Engineer: The target is a bacterial glyoxalase family protein: MTKIDHVAMYVEDLEKTRDFFIKYFHATSNEGYHNQTTHFRSYFLSFEGGARLEIMNKRSVVINRLKQEATGYIHIAFSVGNKEKVDALTSLLKKDGYEVVSRPRTTGDGYYESCIVGVEENLIEITE
The starting nanobody, numbered sequentially along its chain, is: QVQLQESGGGLVQAGGSLRLSCAASGTIVGLYRMGWYRQAPGKEREFVATILRIGITSYADSVKGRFTISRDNAKNTVYLQMNSLKPEDTAVYYCAVARFGGSYGEKFYDYWGQGTQVTVSS

Analyst: All structures and binding changes here are computed predictions, not laboratory measurements.

Engineer: Does S58->Y, in the binder's CDR2, weaken the predicted hold on the target?

Analyst: Yes, the predicted hold is reduced. Neither version settles into a reliable pose, so contacts cannot explain why. The starting sequence remains the working design.

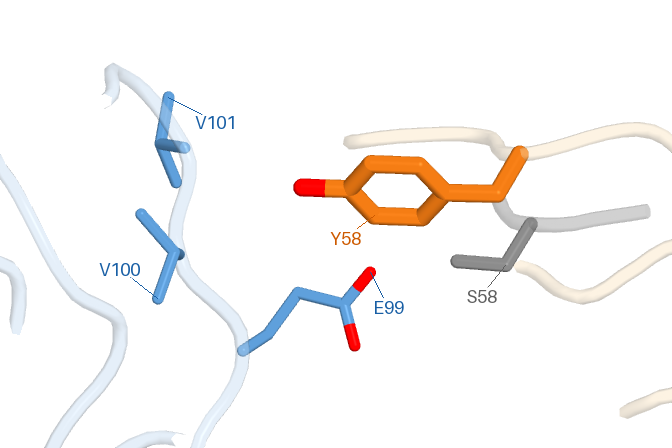
S58->Y near target E99, V100 and V101, with the old side chain gray, the new one orange and target residues blue. Dashes in these pictures mark polar contacts in a single prediction; the discussion ignores those that don't recur across predictions.

Engineer: Can Y104->R, in CDR3, be regarded as beneficial for modelled engagement?

Analyst: Yes, it is predicted to help. A credible pose emerges, with R104 resting against target loop residue G97 and hydrogen-bonding to it backbone to backbone. That bond needs no arginine, so removing tyrosine may be what matters. R104 enters the working design.

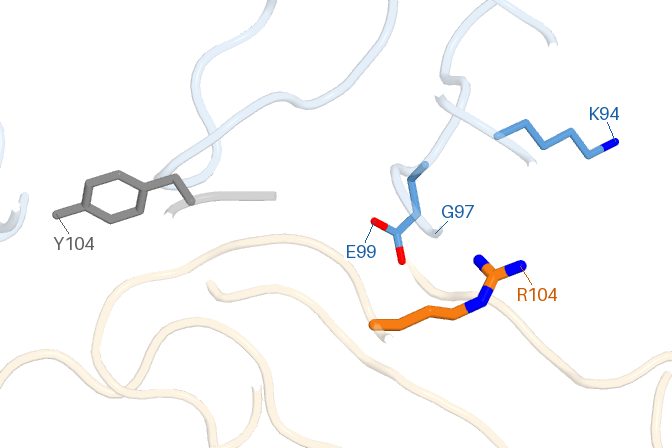
Y104->R near target K94, G97 and E99, with the old binder laid onto the new pose.

Engineer: Does predicted binding get worse or better with L52->Q/R53->Y in CDR2?

Analyst: Much worse, most likely, and the pose becomes uncertain. Before the change, L52 packs against target E99, V117 and E121. R53 lies against I63 and R65, hydrogen-bonds to the N64 backbone and forms a salt bridge with E121. Losing both a hydrophobic side chain and a positive charge probably hurts, though their shares cannot be separated.

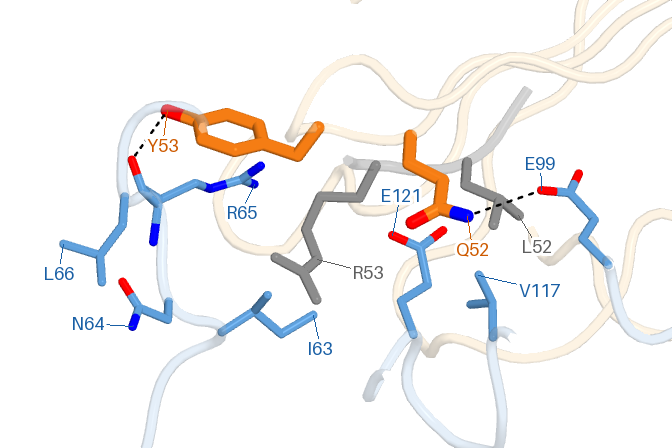
L52->Q/R53->Y amid target I63 to L66, E99, V117 and E121.

Engineer: Would the binder be expected to bind better or worse after I54->R, also in CDR2?

Analyst: Far worse, by the prediction. The backbone of I54 hydrogen-bonds to target E121, while arginine leaves no dependable pose. A backbone bond could survive a side-chain swap, so the contacts don't explain this.

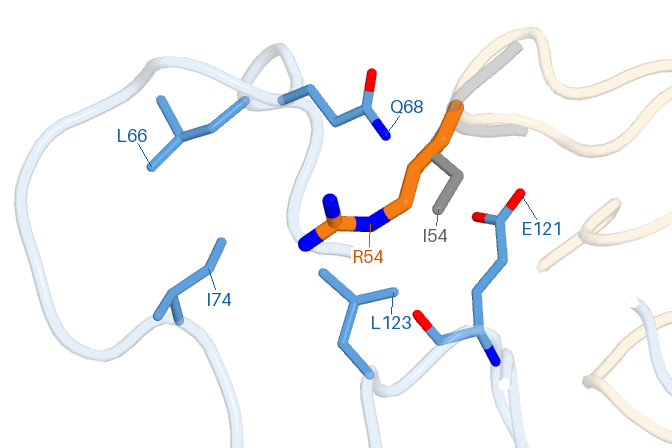
I54->R near target L66, E121 and L123.

Engineer: Does G101->S, in CDR3, loosen the modelled hold?

Analyst: Yes, the modelled hold weakens and the placement becomes unclear. G101 only grazes target V119 and E120. Perhaps the loop needs glycine's flexibility or small size here.

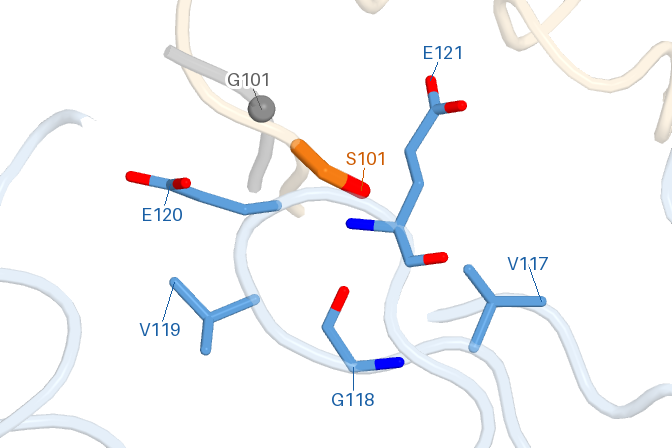
G101->S laid onto the earlier pose, near target V117 to E121.

Engineer: Is Y32->G/R53->D predicted to benefit engagement?

Analyst: No, it is predicted to be very detrimental, with no trustworthy pose. Binder Y32, in CDR1, packs against target I63, E120 and E121. Glycine removes that ring, while aspartate at 53 would face E121 with a like charge. Either could be responsible.

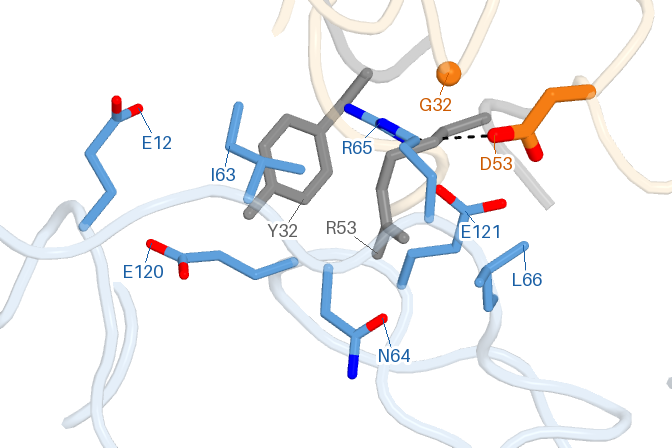
Y32->G/R53->D near target E12, I63 to L66, E120 and E121.

Engineer: With Y32->V/S103->N, does computed binding improve or decline?

Analyst: It most likely declines sharply, and no clear pose remains. Valine lacks tyrosine's reach. In CDR3, S103 hydrogen-bonds to the backbone of target D96 and nestles against G97 and Y98, where asparagine may be too bulky. Neither substitution is isolated.

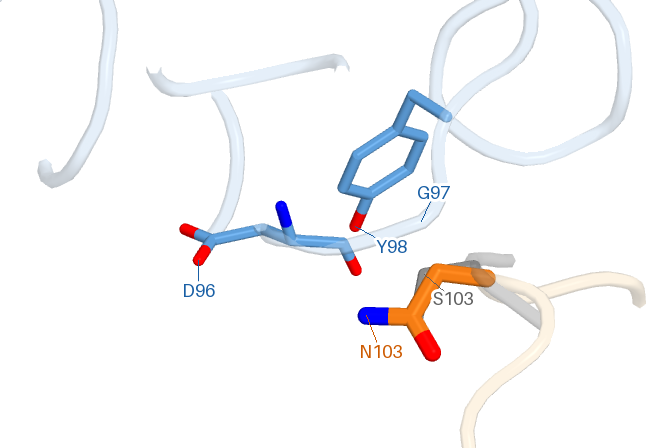
S103->N laid onto the earlier pose, beside target D96, G97 and Y98.

Engineer: Would modelled binding be better or worse after R104->Q?

Analyst: Neither, it should be similar. Glutamine still rests on target G97 but loses the backbone bond. Binder S103 also loses its bond to D96, while I54 gains packing against V117 and L123. A positive charge at 104 seems dispensable, though the working design keeps R104.

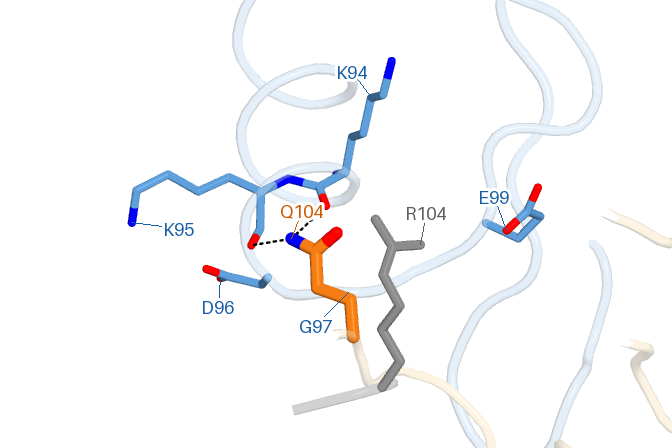
R104->Q beside target K94 to G97 and E99.

Engineer: Does L52->G reduce the predicted hold?

Analyst: Yes, the predicted hold drops greatly, along with confidence in the pose. Glycine cannot replace leucine's packing against target E99, V117 and E121, which suggests that this spot needs hydrophobic bulk.

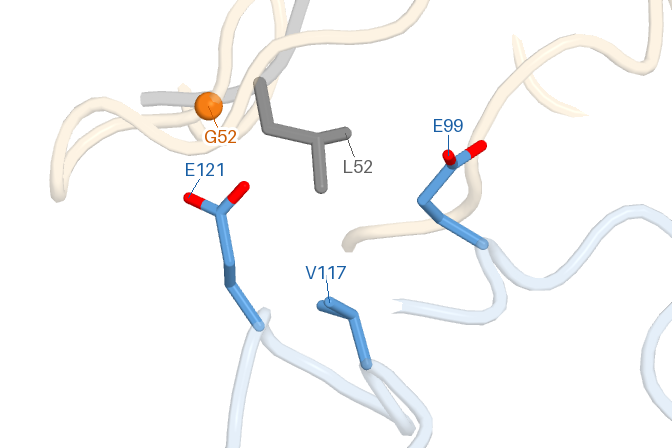
L52->G facing target E99, V117 and E121.

Engineer: Can R53->D alone be considered helpful to predicted engagement?

Analyst: No, it is computed to be highly detrimental, leaving no settled pose. Aspartate is too short to mimic arginine's reach along the target's I63 to R65 loop, and it probably turns attraction to E121 into repulsion. This substitution is damaging even with Y32 intact.

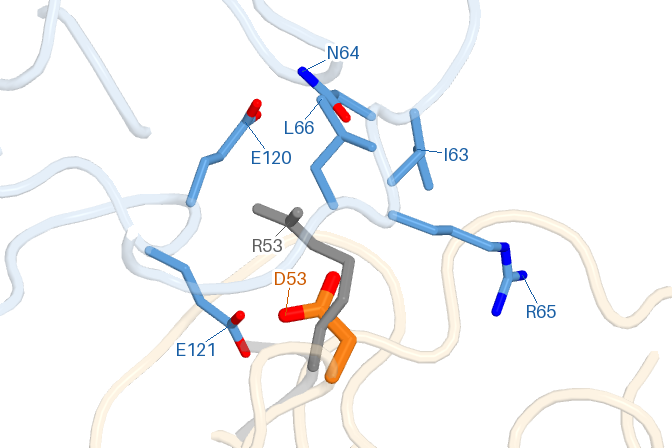
R53->D laid onto the earlier pose, near target I63 to L66, E120 and E121.

Engineer: Is predicted binding worse or better with T57->L/G105->N, in CDR2 and CDR3?

Analyst: Better, most likely. Position 57 makes no lasting target contact either way, and N105 merely brushes D96, where glycine had no steady contact. Elsewhere, binder L31 gains packing on target R65, S58 meets E99, and R53 bonds to the E120 backbone, although Y32 leaves E120 and E121 and R53 leaves I63. The benefit may be indirect and cannot be assigned to either substitution. Both join the working design.

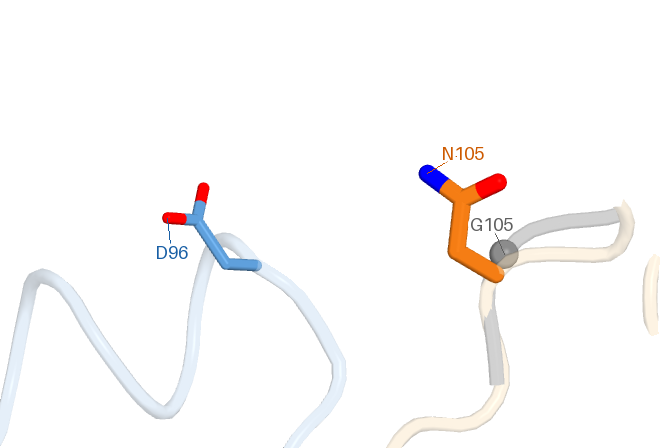
G105->N beside target D96.

Engineer: On this working design, would predicted binding be better or worse after I54->R?

Analyst: Worse, apparently, though the pose holds. Arginine trades isoleucine's packing on target V117 for L66 and L123, keeps the backbone bond to E121, and adds a bond to that residue's backbone. Losing V117 may outweigh those gains. I54 stays.

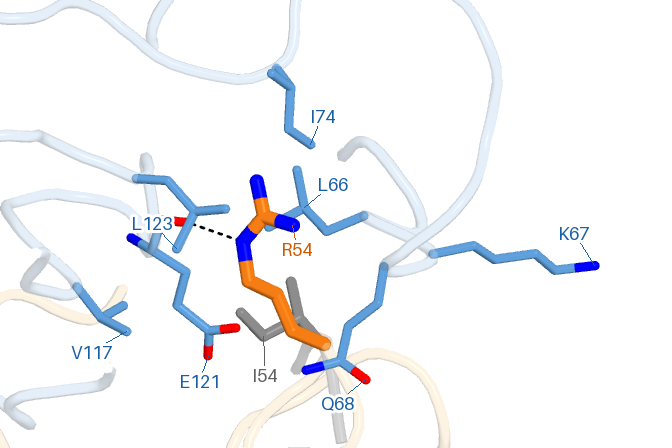
I54->R near target L66, V117, E121 and L123.

Engineer: Does L52->I weaken the computed hold?

Analyst: Yes, the computed hold is reduced. Isoleucine keeps target V117 and E121 but loses E99, and binder I54 loses its backbone bond to E121. Branching nearer the backbone may shift CDR2 unfavorably in this setting, so L52 stays.

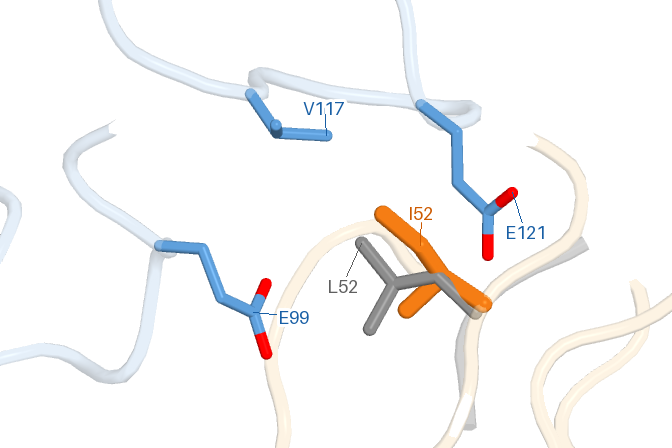
L52->I facing target E99, V117 and E121.

Engineer: Is K107->E, in CDR3, expected to benefit engagement?

Analyst: No, it is predicted to be inconsequential. Neither side chain touches the target consistently. Binder Y32 regains target E120 and E121, and R53 regains I63, while L31 loses R65. The working design retains K107.

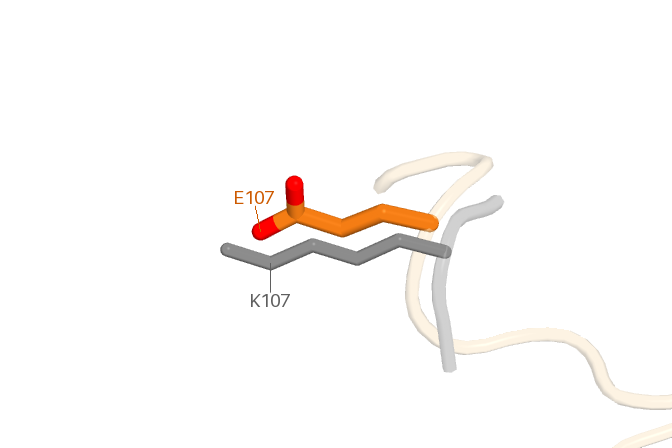
K107->E, with no target residue close enough to be drawn.

Engineer: Does modelled binding get worse or better with G102->N/R104->H?

Analyst: Much worse, most likely, with no convincing pose. Binder G102 skims target Y98 and V117 to E120, so asparagine may not fit. Histidine could also disturb the contact between position 104 and G97. Tolerating glutamine there doesn't imply tolerating a ring, so the cause remains open.

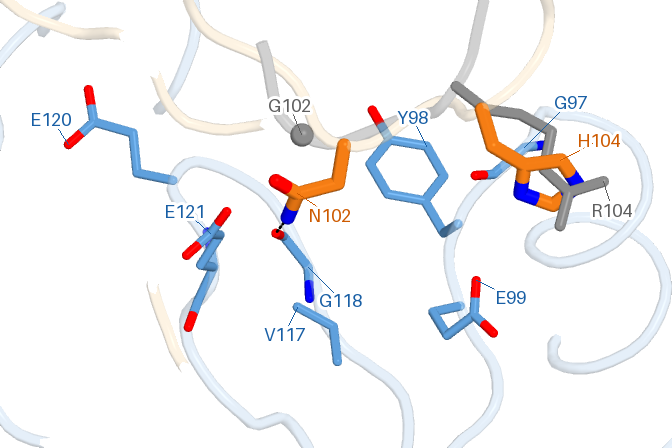
G102->N/R104->H near target G97 to E99, V117, G118, E120 and E121.

Engineer: Would the binder be expected to bind better or worse after I28->E, in CDR1?

Analyst: Better, by the prediction. Isoleucine has no stable contact, whereas glutamate forms a salt bridge with target R65, and binder L31 gains packing on I63. Pairing with that loop's positive charge plausibly explains the gain. E28 joins the working design.

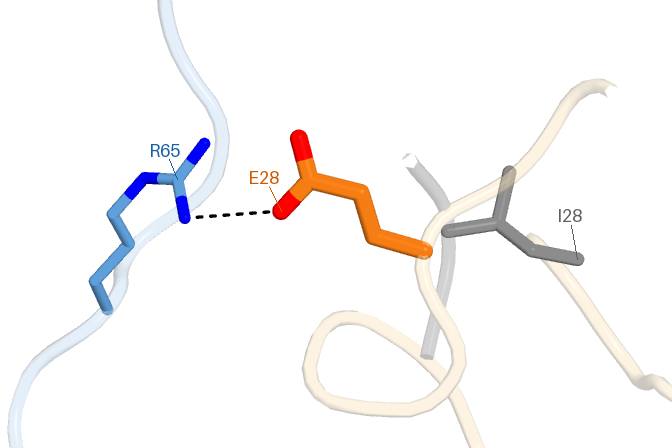
I28->E beside target R65.

Engineer: Does L52->I/I54->R reduce the predicted hold?

Analyst: No, the predicted hold becomes firmer, although each substitution alone fared worse earlier. I52 now keeps leucine's contacts with target E99, V117 and E121. R54 retains the backbone bond to E121, adds a bond to its backbone, and packs against L66, V117 and L123. Binder R53 gains L66 but loses packing on N64, I56 replaces S58 against E99, and K107 approaches the like-charged K23.

The contacts that each substitution lost alone are present here, suggesting that they accommodate each other. However, E28 is also new since they were tried singly and may contribute. Both are kept.

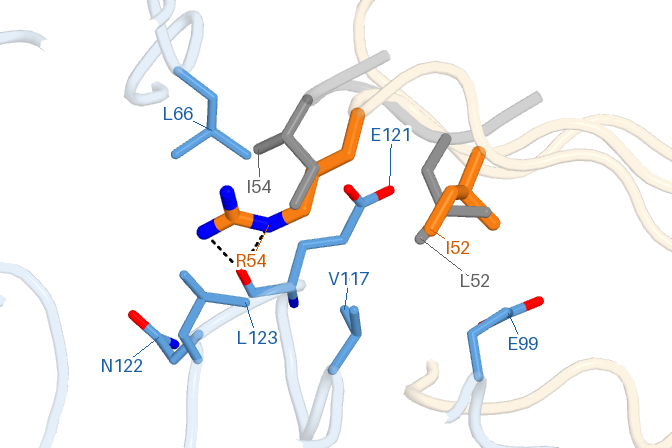
L52->I/I54->R amid target L66, E99, V117 and E121 to L123.

Engineer: Which design comes out best overall?

Analyst: The one carrying I28->E/L52->I/I54->R/T57->L/Y104->R/G105->N, which has a confident modelled interface and is predicted to bind far better than the start: QVQLQESGGGLVQAGGSLRLSCAASGTEVGLYRMGWYRQAPGKEREFVATIIRRGILSYADSVKGRFTISRDNAKNTVYLQMNSLKPEDTAVYYCAVARFGGSRNEKFYDYWGQGTQVTVSS

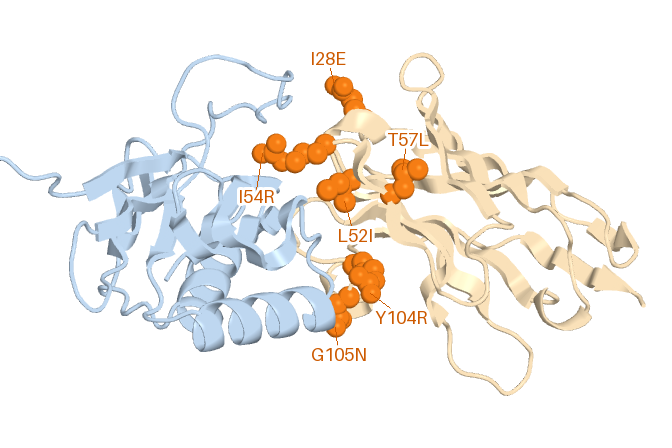
The final complex, with the target pale blue, the binder pale orange and side chains that differ from the start as orange spheres.

Engineer: What does this target want from a binder?

Analyst: The predictions favor a CDR2 anchored on the target's strand residues V117, E121 and L123. That means a hydrophobic side chain at binder position 52 and arginine at 53 to pair with E121. Arginine at 54 is favored only in the setting with I52 and E28.

In CDR1, they favor an acid at 28 facing target R65, with L31 and Y32 covering I63. In CDR3, they support keeping glycine at 101, and more tentatively G102 and S103, with arginine or glutamine at 104 against target G97. Binder R33 and D110 also form salt bridges with target E99 and K16, though neither position is varied.

The changes to avoid, on these predictions, are stripping the side chain from 52, placing an acid at 53, and introducing I52 or R54 alone. Shrinking Y32 and putting a ring at 104 also look risky, although the evidence there is less direct.